# Tuning a minibinder against phosphoribosylpyrophosphate synthetase

The target is phosphoribosylpyrophosphate synthetase from Bacteroidota.

Target sequence: MTKRSYTSLSEAVNDLVKEGYKENFRSEIDFIKALHSGHTYKPEDLVITEIFRFEGMTNPADSTELFVIETKDGVRGTMVVSFGAKHSQNEDLIRRIEVNRNSF

Starting binder: SMRIRRELKEEVLKAMEERGVSEETKNKMREVFAEALADPNYPMGDLGQDIITLMMENIADDVPLMDKLFKLIFRAEREYAEEEARLNQ

The predicted pose of the binder on its target:
Amino acid sequence: MTKRSYTSLSEAVNDLVKEGYKENFRSEIDFIKALHSGHTYKPEDLVITEIFRFEGMTNPADSTELFVIETKDGVRGTMVVSFGAKHSQNEDLIRRIEVNRNSF
Amino acid sequence: SMRIRRELKEEVLKAMEERGVSEETKNKMREVFAEALADPNYPMGDLGQDIITLMMENIADDVPLMDKLFKLIFRAEREYAEEEARLNQ
């Protein structure tokens, strides 16, 4: 099966880690940081291959997105982003990352 | 606040203990909290992401534990942001 869907963030992370998506990315103001390795990336060095959306885990009005990411240097990982009234990561920077919708 | 961080540490380690997580992995988690508890300027968002990184590396196969830890992290981050908003009014 090349298409995947999940009912919870935890199921998604479990499956993606098993498939080799082990890096944890965080969007900073000017760059994306790989938290396990410490490396930094520009948006053009990343591709989002899938996006999963979940209802807020502590507040139903919030949403959480899980971005599946591959880098040009072959690193695979995810980025967990909470989109609510108090945004924790730079949305404008995230929007500059290419989305490859043919990754099914 | 340091209270939110100390409570998060206690809850995370309790959940890990209840699931039978190895002492080695619990020690790694204690180390994640040590810097954040020693430095009041350590960003709360950085702590949350450090915890998630350890979760993905060490306990991703335990879906119920992962679910509980995500909930604890996001609740603590929300409580911290609400406290900051009140102080800036």

All structures and effects on binding described here are computed predictions, not measurements.

## 1. What do M66D and F74W do together?

In the binder's fourth helix, Met66 rests on target Val13, and Phe74 on target Leu9, Met57 and Val80. Predicted binding is reduced. Asp66 only grazes target Ser10, while Trp74 shifts to target Thr64 and Ser82. Giving up hydrophobic packing at either site could be the cause.

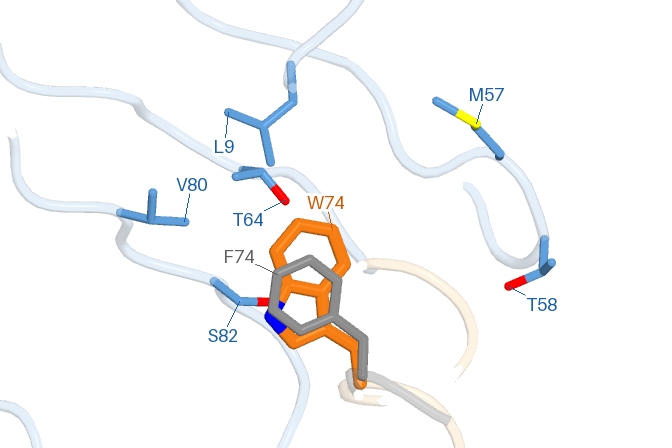
F74W near target Leu9, Met57, Thr64, Val80 and Ser82, with the old side chain gray, the new one orange and target residues blue. Only one of the repeated predictions is pictured each time, with dashes for its possible hydrogen bonds; the text follows the consensus of the predictions, so the two can differ.

## 2. How do A60N and R78K fare?

The binder's loop residue Ala60 touches target Val17 and hydrogen-bonds through its backbone to Asn14. Arg78, in helix 4, meets target Asn59 and forms a salt bridge with Asp62. The variant ranks lower. Lysine keeps the positive charge, but with no reliable model of the complex, the cause stays open.

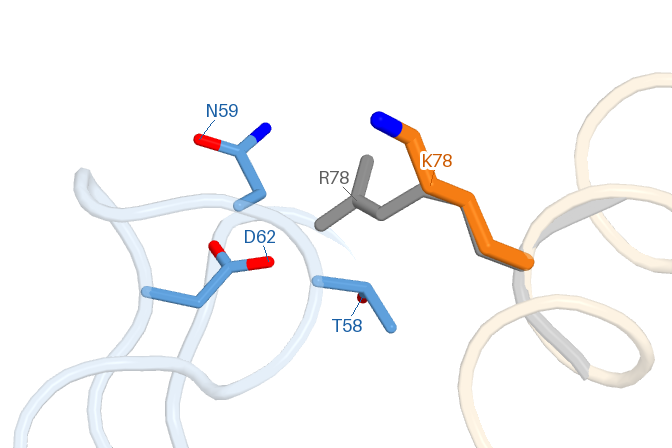
R78K overlaid on the earlier pose, near target Asn59 and Asp62.

## 3. What happens with D46E and D67N?

Binder Asp46, in helix 3, pairs with target Arg26, while the backbone of Asp67, in helix 4, hydrogen-bonds to target Ser10. Predicted binding is weaker, and the binder's placement is uncertain. Either the extra length at 46 or the lost charge at 67 might matter.

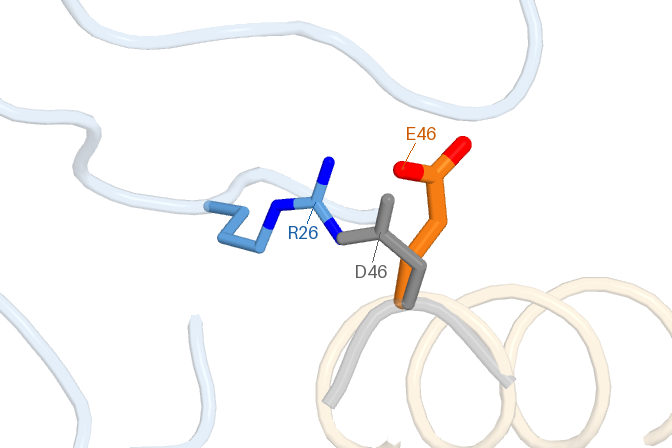
D46E overlaid on the earlier pose, beside target Arg26.

## 4. What does the hydroxyl of F70Y change?

Phe70, in binder helix 4, nestles among target Leu9, Ser10, Val13 and Met57. The substitution is predicted to impair binding. Tyr70 keeps only Leu9 and Ser10, and helix 3 gains some polar contacts while losing other interactions. This largely hydrophobic patch probably accommodates a hydroxyl poorly.

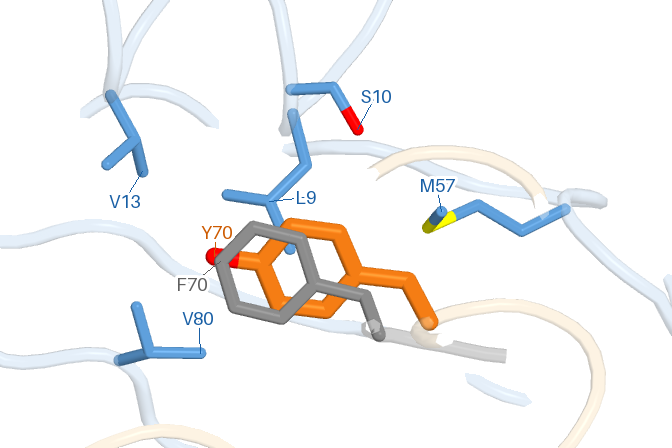
F70Y among target Leu9, Ser10, Val13 and Met57.

## 5. How does D67M behave alone?

Methionine replaces binder Asp67, whose backbone bonds to target Ser10. This is expected to hurt, and no dependable pose emerges. Methionine has the same backbone, so that bond alone doesn't explain the result.

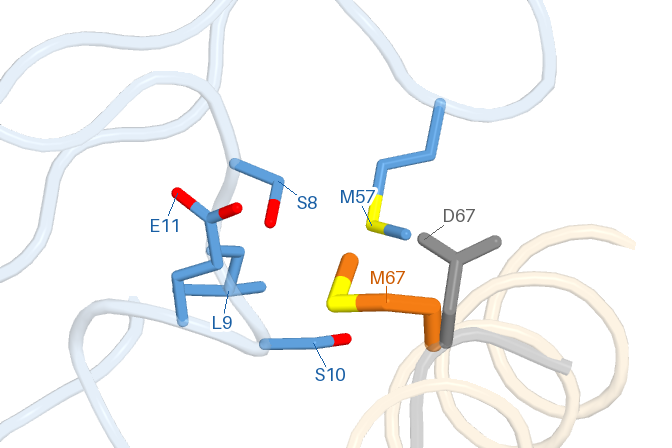
D67M overlaid on the earlier pose, near target Ser8, Ser10 and Glu11.

## 6. What about D46T with D67W?

These substitutions replace the binder aspartates that meet target Arg26 and Ser10. Predicted binding is greatly reduced, and the binder cannot be placed reliably. Threonine cannot form the salt bridge, and tryptophan may crowd the target helix, though their effects are not separated.

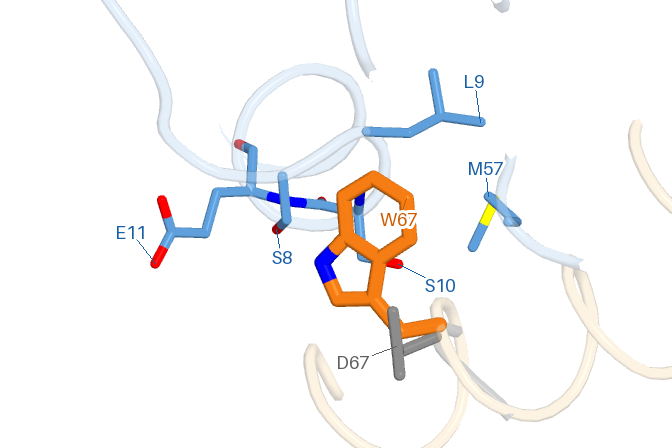
D67W overlaid on the earlier pose, near target Leu9, Ser10 and Met57.

## 7. What does F74W do by itself?

Only binder Phe74 changes, at its seat on target Leu9, Met57 and Val80. The variant ranks lower. Trp74 trades that packing for a hydrogen bond to target Thr64, and binder Gln49 and Thr53 lose hydrogen bonds to target Asn24. The larger ring seems to displace the binder.

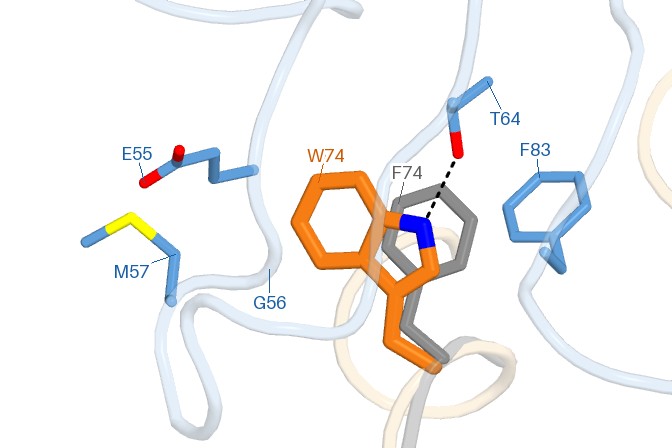
F74W near target Met57, Thr64 and Phe83, with the old binder overlaid on the new pose.

## 8. Where do E57M and R78Q lead?

Glu57, in binder helix 3, leans on target His36, while binder Arg78 reaches target Asn59 and Asp62. Predicted binding is weaker, so the starting design remains the current lead. Met57 still touches His36, but Gln78 bonds to target Thr58 instead. Losing the salt bridge, along with hydrogen bonds to target Asn24, plausibly outweighs new contacts at target Lys86 and Ser88.

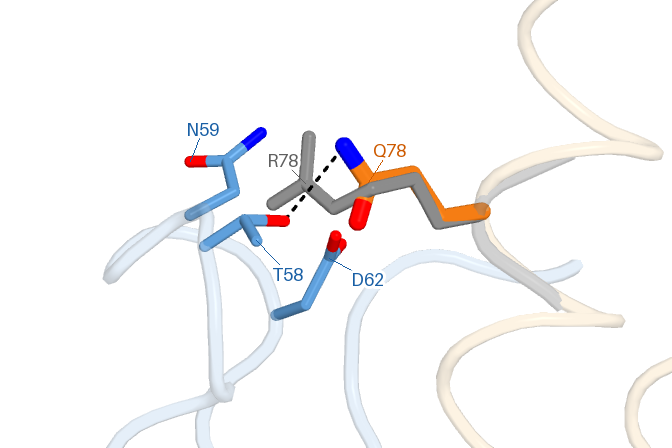
R78Q near target Thr58, Asn59 and Asp62, with the old binder overlaid on the new pose.

## 9. How do M56K and E82D compare?

Met56, in binder helix 3, lies against target Val17, Lys22 and Asn24. Glu82, in helix 4, has no lasting target contact. Predicted binding is improved, and both substitutions enter the current lead.

Lys56 lies along target Val13, Val17 and Asn24 and hydrogen-bonds to Thr78 and the Glu23 backbone. Its carbon chain can pack much like methionine while its amine reaches polar partners. That is the likelier source of the gain, since Asp82 stays out of the interface, but neither change is tested alone.

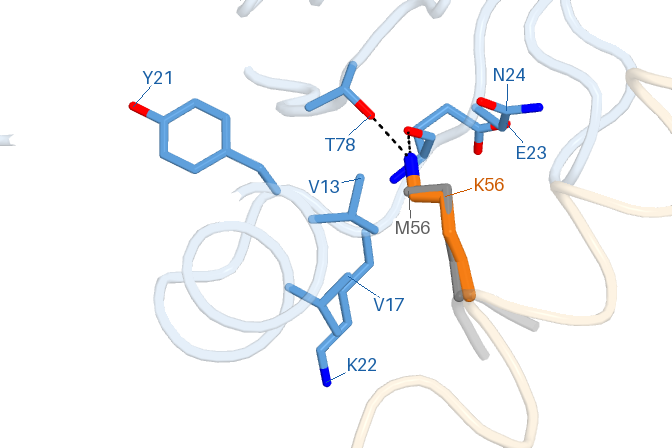
M56K among target Val13, Val17, Glu23, Asn24 and Thr78.

## 10. What comes of G45E and E77L?

Gly45, in binder helix 3, has no regular target partner, and Glu77, in helix 4, only brushes target Ser82. The variant ranks higher and becomes the current lead. Glu45 now rests against target Lys86 and His87, and Leu77 skims Ser82 and Phe83, although binder Asp46 loses a hydrogen bond to target Ser88. An acid near a lysine could help, as could a greasier side chain near Phe83.

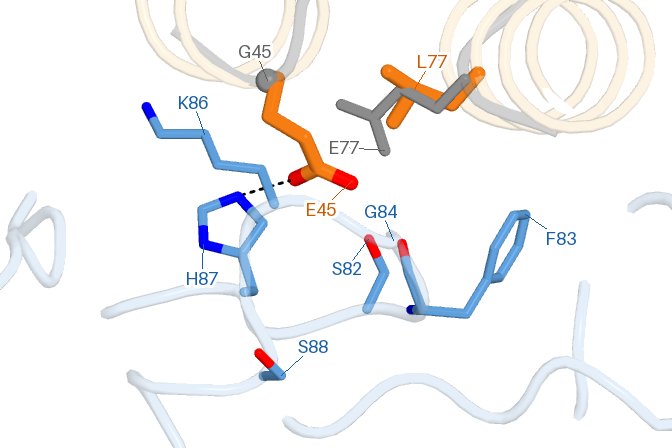
G45E and E77L near target Ser82, Phe83, Lys86 and His87.

## 11. What do I52E and K71V bring?

Binder Ile52, in helix 3, touches target Val80, and Lys71, in helix 4, touches target Met57. Predicted binding is far weaker, with no trustworthy pose. Burying a charge against valine is a likely cost, and the short, branched Val71 may also suit its helix poorly.

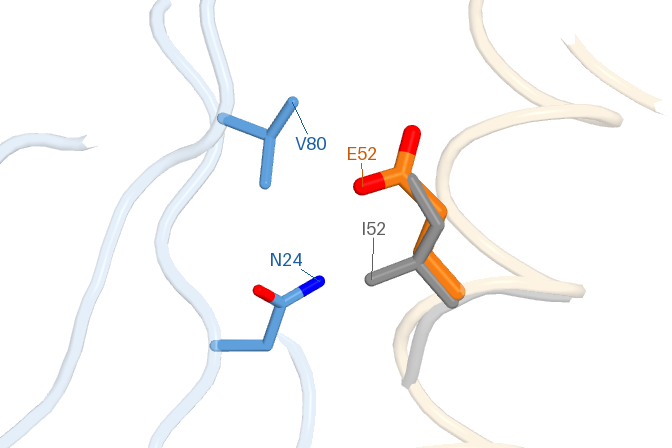
I52E overlaid on the earlier pose, near target Asn24 and Val80.

## 12. How do Q49N and K56L play out?

Gln49, in binder helix 3, touches target Arg26 and hydrogen-bonds to Asn24 and the Val80 backbone. Binder Lys56 adds bonds to target Glu23 and Thr78 to its packing. The pair is predicted to impair binding. Asn49 touches target Leu35 but retains only its backbone bond to Asn24, while Leu56 meets target Val13 and Asn24 without hydrogen bonds. Both glutamine's reach and lysine's amine may be missed.

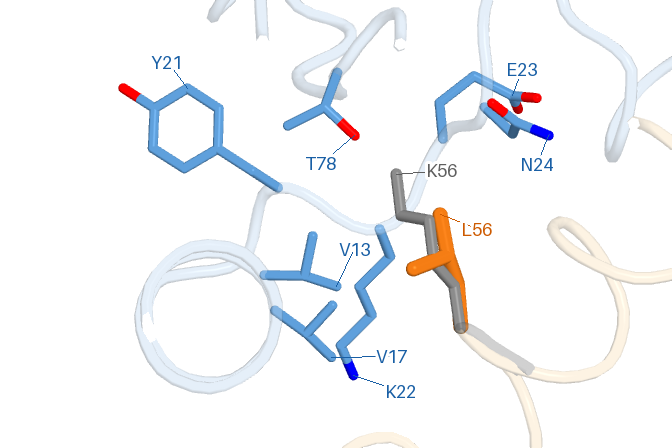
K56L among target Val13, Val17, Glu23, Asn24 and Thr78.

## 13. What is the effect of I52V with D67Q?

Binder Ile52 covers target Val80, and the backbone of binder Asp67 bonds to target Ser10. This variant ranks far lower and has no convincing docked arrangement. Valine may leave a gap, and the setback also fits a preference for aspartate at 67.

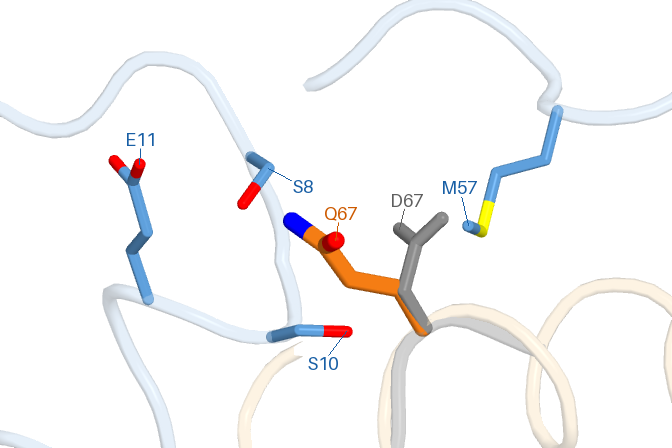
D67Q overlaid on the earlier pose, near target Ser8, Ser10 and Glu11.

## 14. What follows from E45Q and F74M?

Binder Glu45 adjoins target Lys86 and His87, while binder Phe74 now spans target Leu9, Met57, Val80 and Ser82. Predicted binding is sharply reduced, and the pose is unresolved. Removing the charge, the flat aromatic ring or both could be responsible.

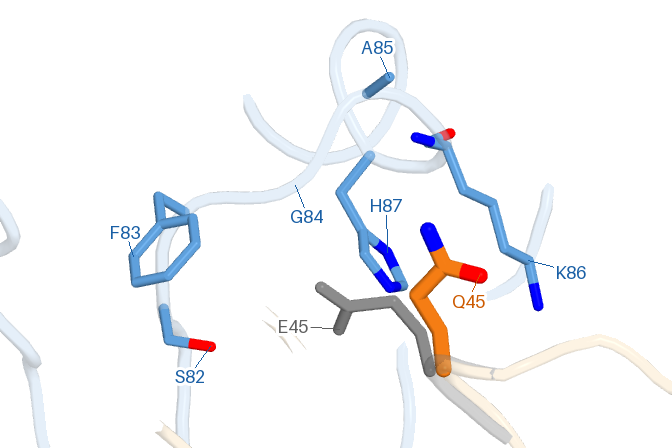
E45Q overlaid on the earlier pose, near target Lys86 and His87.

## 15. What does E57Q change?

Binder Glu57 both touches and hydrogen-bonds to target His36. Predicted binding is essentially unchanged, and the substitution is not kept. Gln57 stays against His36 but bonds to the backbone of target Lys22 instead, suggesting that the negative charge is dispensable.

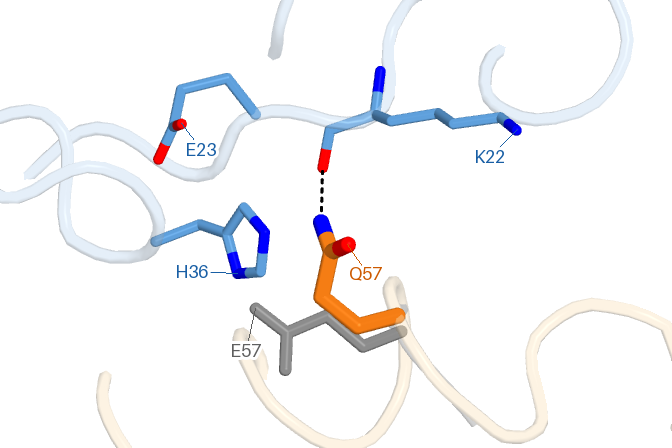
E57Q beside target Lys22, Glu23 and His36.

## 16. How do K71M and R78H fare?

Binder Lys71 lies on target Met57, while binder Arg78 pairs with target Asp62 and touches Phe83. Together, the substitutions are expected to hurt badly, and no reliable complex emerges. Histidine, shorter and mostly neutral, probably cannot sustain the salt bridge, though Met71 may contribute too.

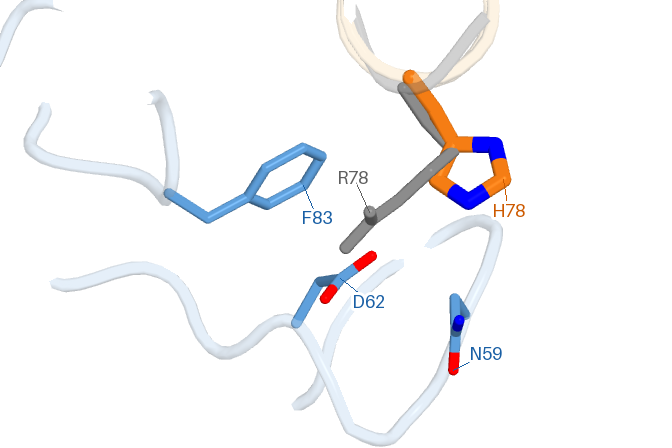
R78H overlaid on the earlier pose, near target Asn59, Asp62 and Phe83.

## 17. What happens with E57W?

Tryptophan replaces binder Glu57, the neighbor of target His36. Predicted binding is stronger, making this the current lead. Trp57 presses against target His36 and Lys22 and bonds to the Lys22 backbone. Binder Lys56 also gains a bond to that backbone and binder Thr53 reaches His36, while binder Glu45 leaves target Lys86.

Glutamine produces several of the same changes without a predicted gain, so the difference probably lies in the broad ring's packing on Lys22 and the extra bond from Lys56.

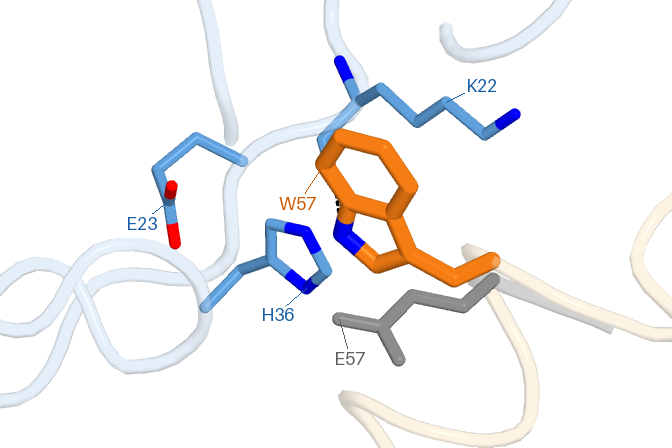
E57W beside target Lys22, Glu23 and His36.

## 18. What do K56N and F74N do together?

Binder Lys56 bonds to target Lys22, Glu23 and Thr78, and binder Phe74 covers the target patch around Leu9, Met57 and Val80. The variant ranks much lower, with its placement uncertain. Asparagine is probably too short for the first role and too polar for the second.

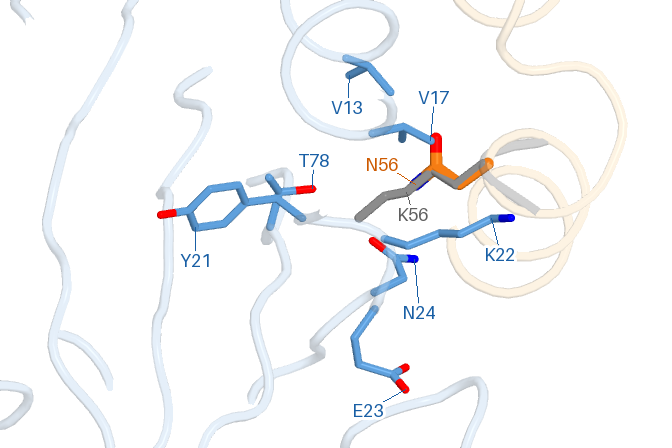
K56N overlaid on the earlier pose, near target Lys22, Glu23 and Thr78.

## 19. What about L8F and A38S?

Leu8 and Ala38, in binder helices 1 and 2, make no sustained contact with the target. Predicted binding is about the same, so the current lead stands. Both new residues also stay off the interface, which likely explains the result despite small contact shifts elsewhere.

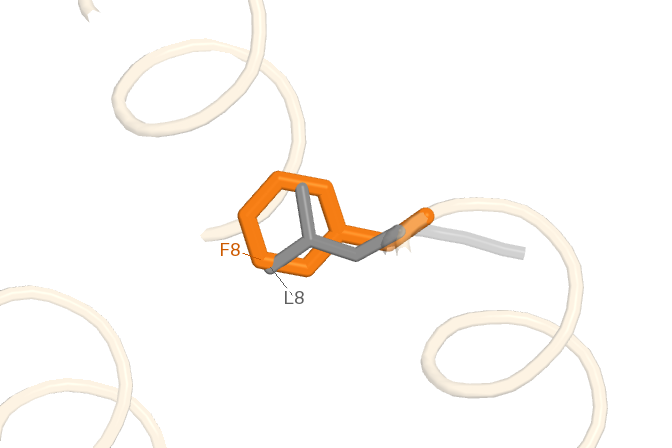
L8F, with no target residue close enough to draw.

## What the predictions favor

The best design is variant 17, carrying G45E, M56K, E57W, E77L and E82D. It ranks far above the start, and its interface is confidently predicted.

Final binder: SMRIRRELKEEVLKAMEERGVSEETKNKMREVFAEALADPNYPMEDLGQDIITLMKWNIADDVPLMDKLFKLIFRALREYADEEARLNQ

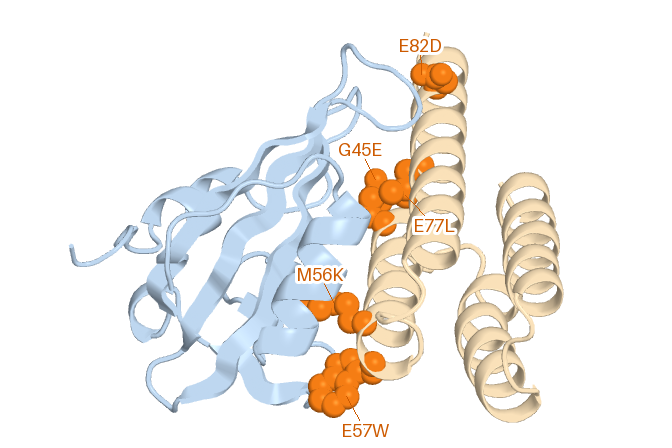
The final complex, with the target pale blue, the binder pale orange and side chains that differ from the start as orange spheres.

On binder helix 3, the predictions favor side chains that both pack and hydrogen-bond: Gln49 and Thr53 around target Asn24, Lys56 reaching target Thr78 and the Lys22–Glu23 backbone, and Trp57 against target Lys22 and His36. Binder Asp46 supplies an acid for target Arg26, and Ile52 a hydrophobic partner for target Val80.

On helix 4, they favor phenylalanines at 70 and 74 over target Leu9 and Met57, Met66 on target Val13, Asp67 beside target Ser10, and Arg78 paired with target Asp62. Binder Glu45 and Leu77 are favored only as a pair, and neither keeps a firm contact in the final model.

The clearest things to avoid, each predicted to hurt alone, are methionine at 67, tyrosine at 70 and tryptophan at 74. Paired substitutions also argue, less directly, against putting acids at 52 or 66, shortening 49 or 56, or disturbing either salt bridge.